# Editing a nanobody against a MarR family regulator

Target, a DNA-binding MarR family transcriptional regulator from Prosthecobacter: MNLQIEIIRILREAVGHPLLLSVLRAQVDVRVRPRPLKAVVDDALSNLSAKGYIIESPNELDDADPYYQLDEKGEAFAAKQRL

Starting nanobody (VHH): QVQLVETGGGLVQAGGSLRLSCATSGFTISTKALGWYRQAPGKERELVASINRHGVTAYADSVKGRFTISRDNAKNTISLEMNSLKPDDTAVYYCNIAQLDDSEPDNWGQGTQVTVSS

Co-folded model of the target and the binder:
């Protein structure tokens, strides 16, 4: 199971709506086996961001729970891979 | 025509440092996520550092804490500062667009050789 691809799939399914990190973690926990450690998910998010597939946006209510969504590159990748 | 020119490689002793540079032409890097790849003999090319258009970086576990990627959009260049070099870092280093494996770039420079002696 490729965790980075699953994250892109989850965000694609949100149909362009940003997801809170907490919501994204919950979705990963349901879908990915073995269940990844928190640090593994954080590393995957960092890598996807640094590769330009996802964008992090601030959450004014809780700076420990930012939003994530696909960037243009992430949307194109998801379409190409039929996610 | 897209060109990627890597420079700054050489022979260093373990524990040494090098700074690689990549001059790009034929496209504007300011909107791109870029990275440094390396390929050791008999191994596949691997992405070791990446940086997006906003300056967010990520590194392969094998180089974290030792390598630093940076970009200069005005000069259309990216750089890799390599410290505490190990023999396992010996490879040809290439710059390109940072991609997941399925989307690997199809236009590569000649690369720059880094050789770390024990």
């Amino acid at each position: 199971m490729n965790l980075q691809i699953e994250i892109i799939r989850i965000l694609r399914e949100a149909v362009g709506h940003p997801l809170l990190l907490s919501v994204l973690r919950a979705q990963v926990d349901v879908r990915v086996r073995p269940r990844p450690l928190k640090a593994v998910v954080d590393d995957a998010l960092s890598n996807l961001s640094a590769k330009g597939y996802i964008i992090e946006s601030p959450n004014e209510l809780d700076d420990a729970d930012p939003y994530y969504q696909l960037d243009e590159k992430g949307e194109a990748f998801a379409a190409k891979q039929r996610l | 025509q897209v060109q990627l020119v890597e420079t700054g490689g050489g022979l260093v002793q373990a524990g040494g440092s090098l700074r690689l540079s990549c001059a790009t032409s034929g496209f504007t890097i300011s909107t791109k996520a870029l990275g440094w790849y390396r390929q050791a003999p008999g191994k596949e090319r691997e992405l070791v550092a990446s940086i997006n258009r906003h300056g967010v970086t990520a590194y392969a576990d094998s180089v974290k804490g030792r390598f630093t990627i940076s970009r200069d959009n005005a000069k259309n260049t990216i750089s890799l500062e390599m410290n505490s070099l190990k023999p396992d870092d010996t490879a040809v280093y290439y710059c390109n667009i940072a991609q997941l494996d399925d989307s690997e770039p199809d236009n590569w420079g000649q690369g720059t050789q880094v050789t770390v002696s024990s």

The site spanned the target's helical stretch from D43 to K51, the following loop containing Y53, and nearby residues including Q4, D71, K73 and F77. The binder met it with its CDR loops and part of its framework. Residues are numbered sequentially along each chain, not by an antibody scheme. All structures and binding outcomes here were computed rather than measured.

## Candidate 1: A98E and Q99P

Given A98E and Q99P in CDR3, the binder was predicted to bind far worse than the starting design. Binder A98 had rested against target K51 and hydrogen-bonded through its backbone to target K73, while binder Q99 had hydrogen-bonded to target Y53. The variant had no reliable docked arrangement. Glutamate might have been too bulky despite the nearby lysines, and proline restricts the backbone and lacks glutamine's polar group. Either could have been responsible.

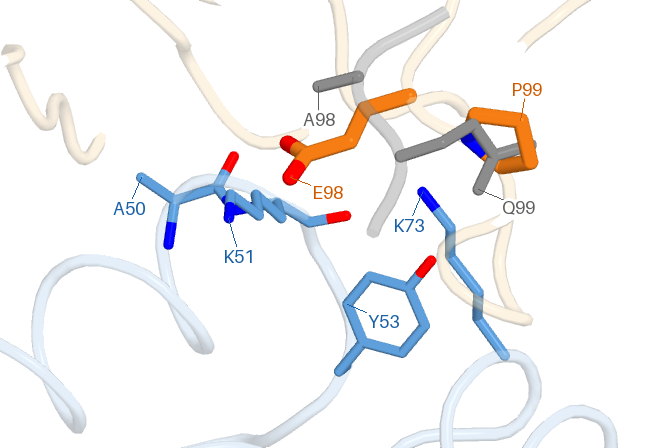
A98E and Q99P overlaid on the earlier pose near target K51, Y53 and K73, with old side chains gray, new ones orange and target residues blue. Throughout, dashed lines are the polar contacts of just the one model drawn; a bond that most other predictions lack is treated as absent in the text.

## Candidate 2: I97V and A98S

The I97V, A98S variant behaved as a severely compromised binder in the prediction. Binder I97 had only grazed target K73, whereas A98 lay against target K51. Both edits were modest, removing a carbon from one side chain and adding a hydroxyl to the other, yet the binder could no longer be placed with confidence. Serine may have been too polar for the spot, though its effect was not separated from valine's.

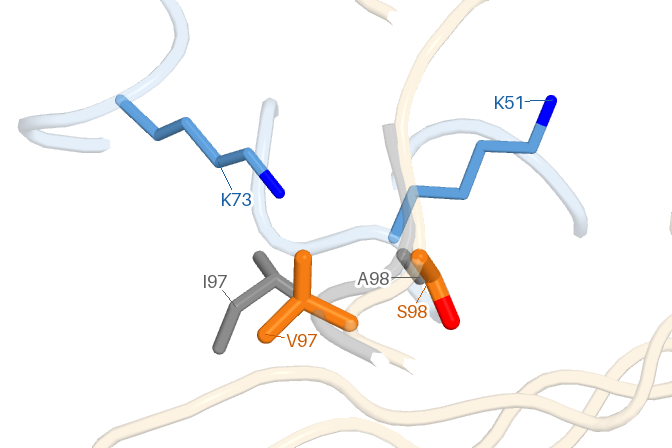
I97V and A98S near target K51 and K73.

## Candidate 3: A33N

The binder was changed by A33N in CDR1, and a large impairment of predicted binding followed. Binder A33 had also packed against target K51, and with asparagine no dependable pose emerged. Lysine has a hydrocarbon stem beneath its charged tip, which plausibly suited a methyl group better than a larger, polar amide.

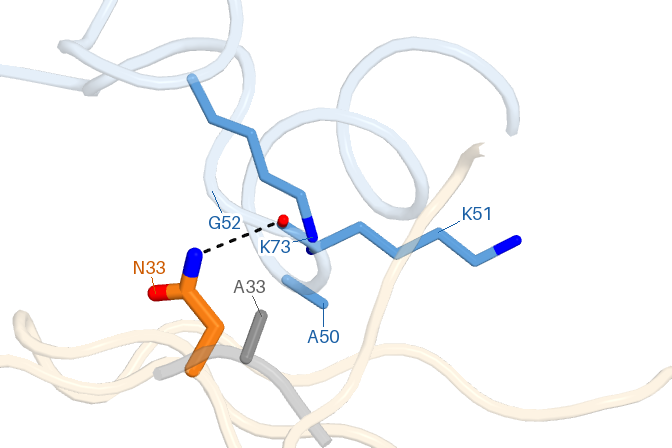
A33N beside target A50, K51, G52 and K73.

## Candidate 4: A98K and L100I

With A98K and L100I, predicted affinity fell sharply. Binder L100 had nestled against target Q4, Y53 and F77, with a backbone hydrogen bond to Y53. The variant's position on the target was uncertain. Lysine at binder position 98 would have brought bulk and positive charge near target K51 and K73, while isoleucine's earlier branch could have spoiled the leucine's fit.

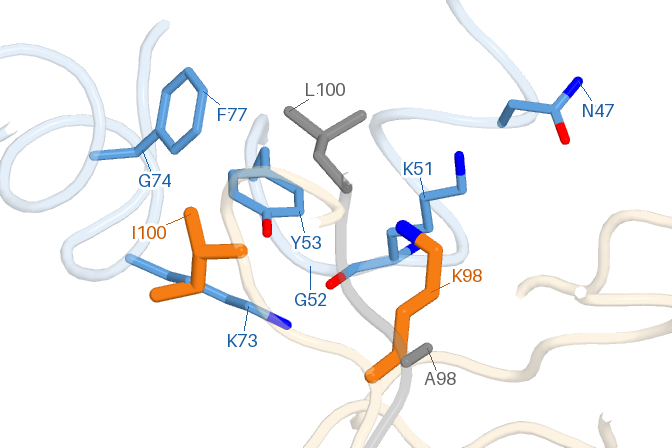
A98K and L100I overlaid on the earlier pose near target K51, Y53, K73 and F77.

## Candidate 5: S50T

Swapping in S50T in CDR2 left a much weaker predicted binder. Binder S50 had sat against target A50, and the threonine variant found no convincing pose. Threonine keeps the hydroxyl and adds only a methyl group, so the result suggested little spare room there. The starting design remained the best design so far.

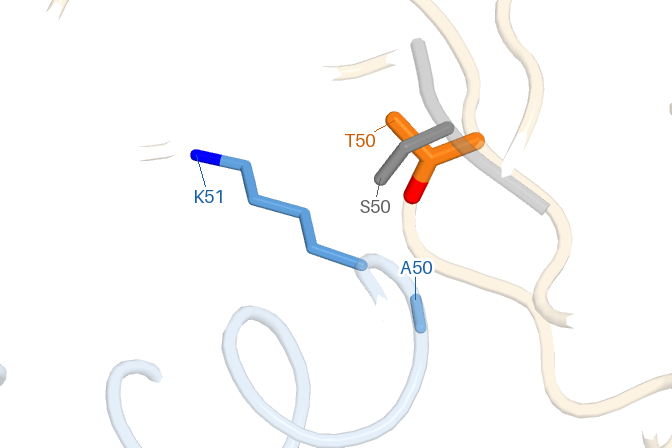
S50T beside target A50 and K51.

## Candidate 6: I97Y and Q99E

Given I97Y and Q99E, the binder was expected to bind the target better. Binder E99 kept glutamine's hydrogen bond to target Y53 and added a salt bridge to target K73. Binder Y97 made no persistent target contact, where isoleucine had brushed K73, and binder V56 eased away from target A50. The new charge pair was the likeliest explanation, since glutamate offers nearly glutamine's shape with a charge complementary to lysine, but neither edit was tested alone. Both were carried forward.

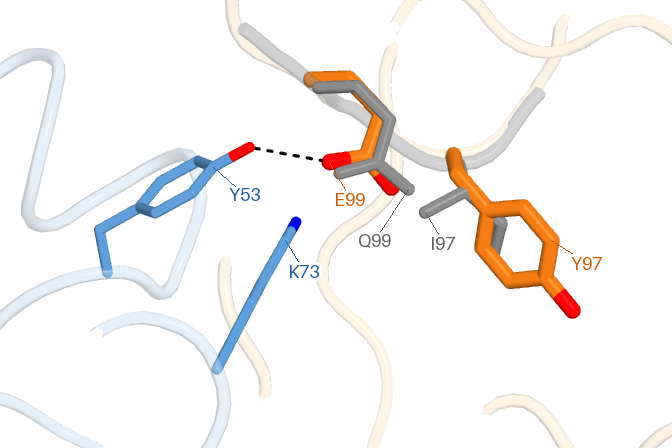
I97Y and Q99E near target Y53 and K73.

## Candidate 7: S103Y

Variant S103Y was modelled as an improved binder relative to the best design so far. Serine at this CDR3 position had scarcely reached target Y53 and F77. Tyrosine packed against target I5, F77 and Q81, suggesting that its broad ring covered a partly hydrophobic surface that serine had left open. The edit joined I97Y and Q99E in the best design so far.

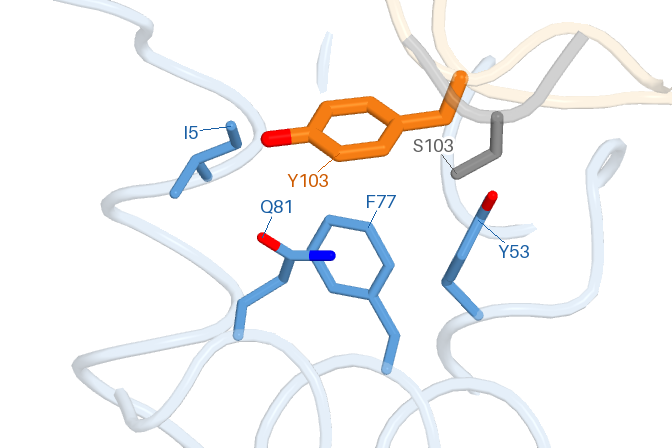
S103Y among target I5, Y53, F77 and Q81.

## Candidate 8: V56S and A98E

The binder received V56S and A98E, and predicted binding was heavily impaired. Binder V56, in CDR2, had only skimmed target S49 and A50, while A98 had engaged target K51 and K73. No trustworthy pose remained. Glutamate at binder position 98 had now accompanied this result with different partner edits, making it the likelier cause.

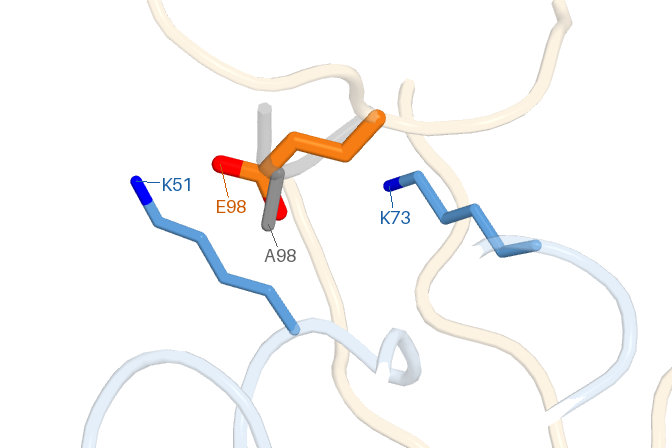
A98E near target K51 and K73.

## Candidate 9: A58L

With A58L in CDR2, the computed affinity dropped steeply. Leucine still packed against target N47, as alanine had, but binder S50 lost its packing on target A50, and binder Y103 its packing on target I5. The larger side chain may have propped the binder away from the helix, so that keeping the local contact did not preserve the wider fit.

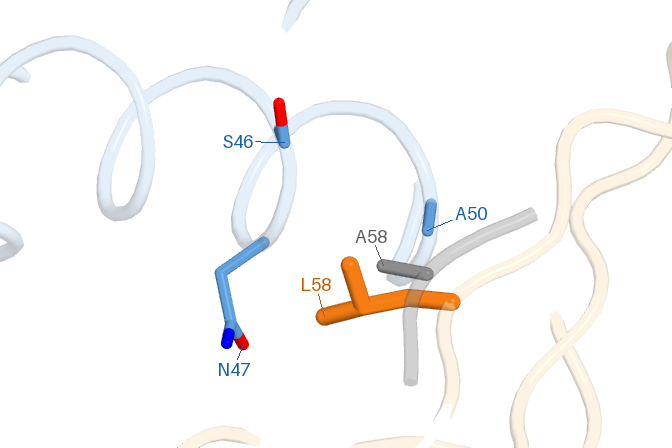
A58L beside target S46, N47 and A50.

## Candidate 10: R53G and V56S

Swapping in R53G and V56S made a weaker predicted binder. Binder R53 had formed a salt bridge with target D71, and glycine made no lasting contact. Binder S56 grazed target S49 and A50 just as valine had. Loss of the charge pair was the most plausible cause, although added loop flexibility or the serine could have contributed.

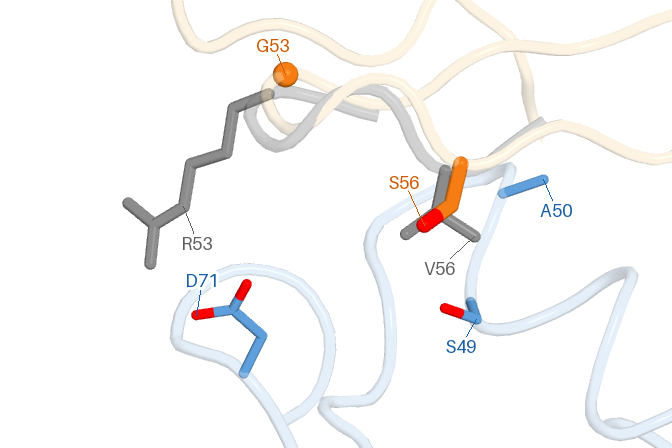
R53G and V56S near target S49, A50 and D71.

## Candidate 11: I51G

Given I51G in CDR2, the binder was predicted to bind about as well as the best design so far. Both isoleucine and glycine made only glancing contact with target A50. Binder V56 gained packing on target S49, while binder N52 lost packing there and binder Y103 lost it on target I5. The isoleucine side chain apparently gave little directly to the interface, though it may matter for folding. The edit was not kept.

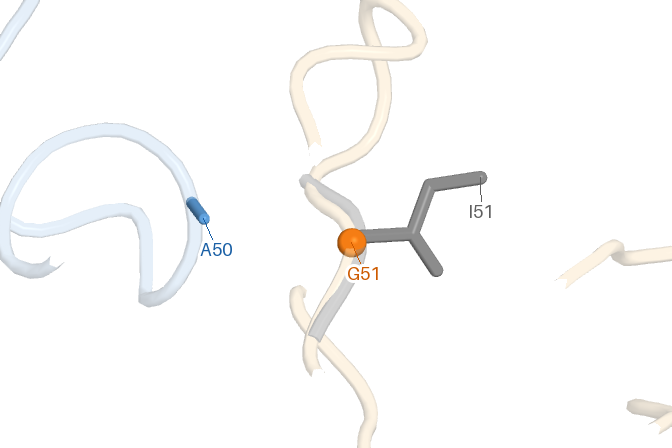
I51G near target A50.

## Candidate 12: N52S

Variant N52S came out of the prediction roughly equivalent to the best design so far. Binder N52 had packed against target S49 and A50 and hydrogen-bonded to the S49 backbone. Serine gave up the S49 contacts but kept both the packing and a backbone-to-backbone hydrogen bond with target A50. Binder V56 settled against both target residues, perhaps compensating. Asparagine was retained.

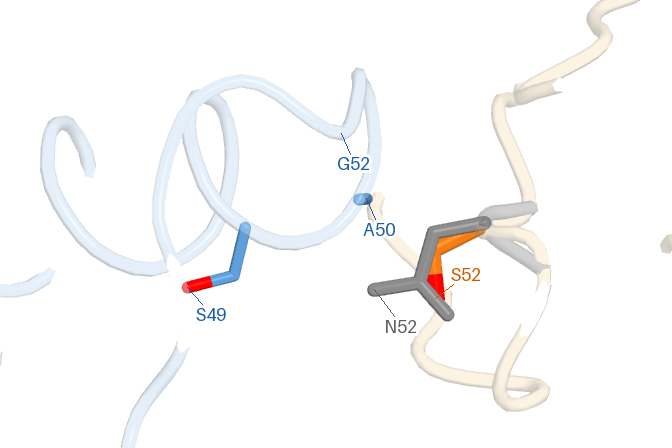
N52S beside target S49, A50 and G52.

## Candidate 13: A98Y

The binder was altered by A98Y alone, and a major loss of predicted binding followed. Where alanine had fitted against target K51 and made its backbone bond to target K73, tyrosine left the binder without a credible pose. This isolated position 98 and suggested that the space there could not hold an aromatic ring.

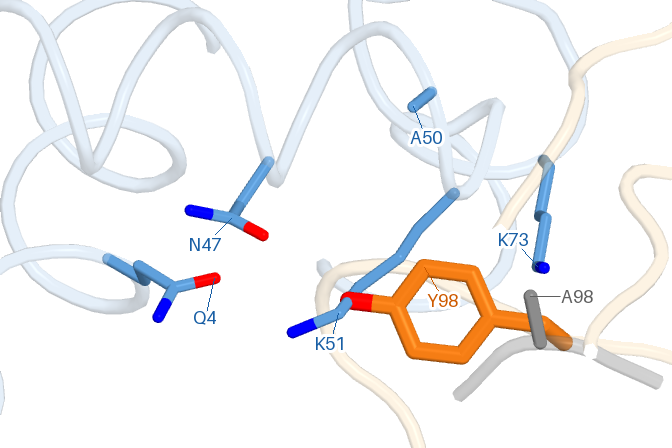
A98Y overlaid on the earlier pose near target N47, A50, K51 and K73.

## Candidate 14: A98L and Y103S

With A98L and Y103S, expected affinity declined greatly. The edits enlarged the binder residue against target K51 and removed the ring that had covered target I5, F77 and Q81. The docking became unreliable. Serine at binder position 103 had supported a pose in earlier designs, so its return probably cost something, but crowding by leucine better explained the collapse.

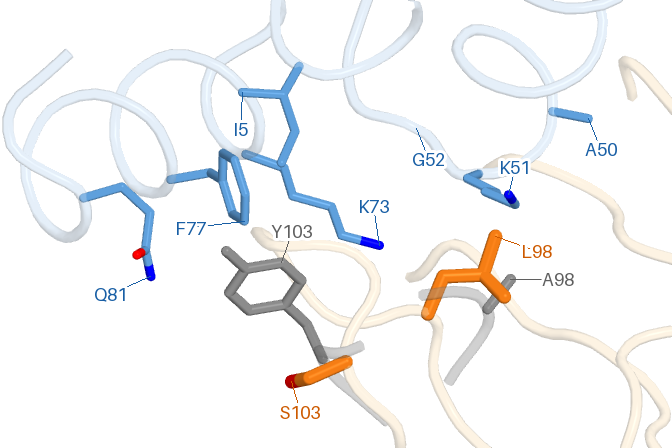
A98L and Y103S overlaid on the earlier pose near target I5, K51, K73, F77 and Q81.

## Candidate 15: E99T and L100Y

Swapping in E99T and L100Y left a far weaker binder in the model, with no well-defined pose. Threonine is short and uncharged, so it could not reproduce binder E99's salt bridge to target K73 and might not have reached target Y53. Tyrosine may have overfilled the space binder L100 occupied among target Q4, Y53 and F77. The two effects could not be separated.

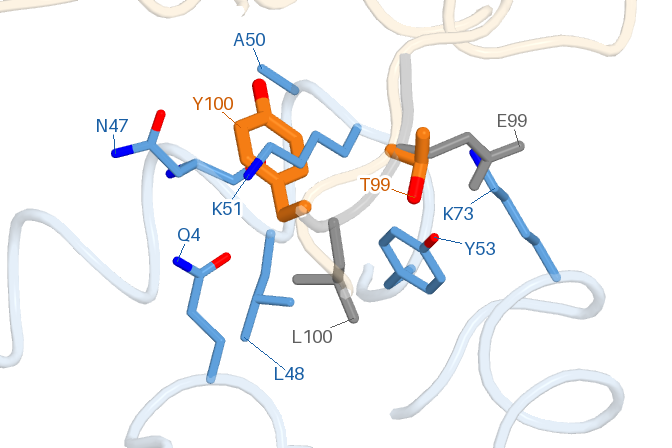
E99T and L100Y overlaid on the earlier pose near target Q4, K51, Y53 and K73.

## Candidate 16: V56I

Given V56I, the binder was predicted to bind much as the best design so far did. Isoleucine, like valine, only brushed target S49 and A50, so the extra carbon apparently found nothing useful to cover. The edit was not kept.

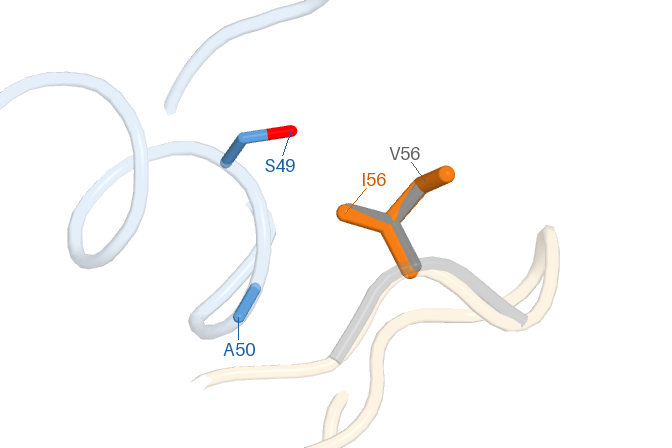
V56I near target S49 and A50.

## The resulting design

Candidate 7, carrying I97Y, Q99E and S103Y, was the best overall. It had a confidently modelled interface and was predicted to bind far better than the start.

Final sequence: QVQLVETGGGLVQAGGSLRLSCATSGFTISTKALGWYRQAPGKERELVASINRHGVTAYADSVKGRFTISRDNAKNTISLEMNSLKPDDTAVYYCNYAELDDYEPDNWGQGTQVTVSS

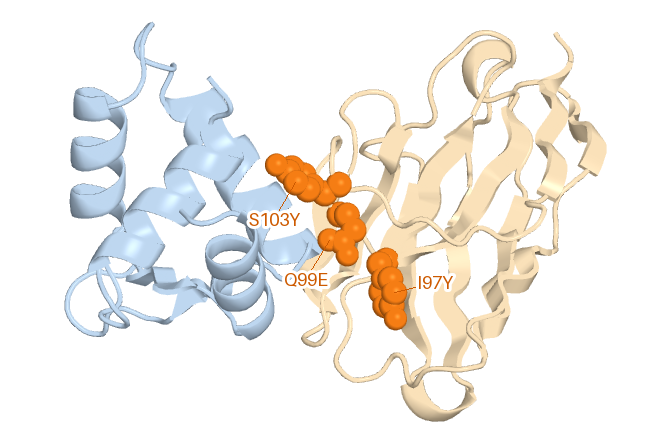
The final complex, with the target pale blue, the binder pale orange and side chains that differ from the start as orange spheres.

## What this target wants from a binder

The predictions favored small side chains against target N47, A50 and K51: alanine at binder positions 33, 58 and 98, and serine at 50. Every variant that enlarged one of these fared far worse, although only tyrosine was tested alone at 98. Binder L47 also packed on target K51 but was never varied.

Around that close fit, the favored design paired charges: binder E99 with target K73, binder R53 with target D71, and the unvaried binder K64 with target D43. Binder E99 and the L100 backbone also hydrogen-bonded to target Y53. The patch around target F77 suited leucine at binder position 100 and tyrosine at 103, the latter providing the only predicted gain traced to a single edit.

Binder positions 51, 52 and 56 tolerated the single edits tried, without benefit. Overall, the predictions favored complementary charge and aromatic packing from CDR3, and disfavored giving up the salt bridges or adding bulk against the target helix that ends at K51.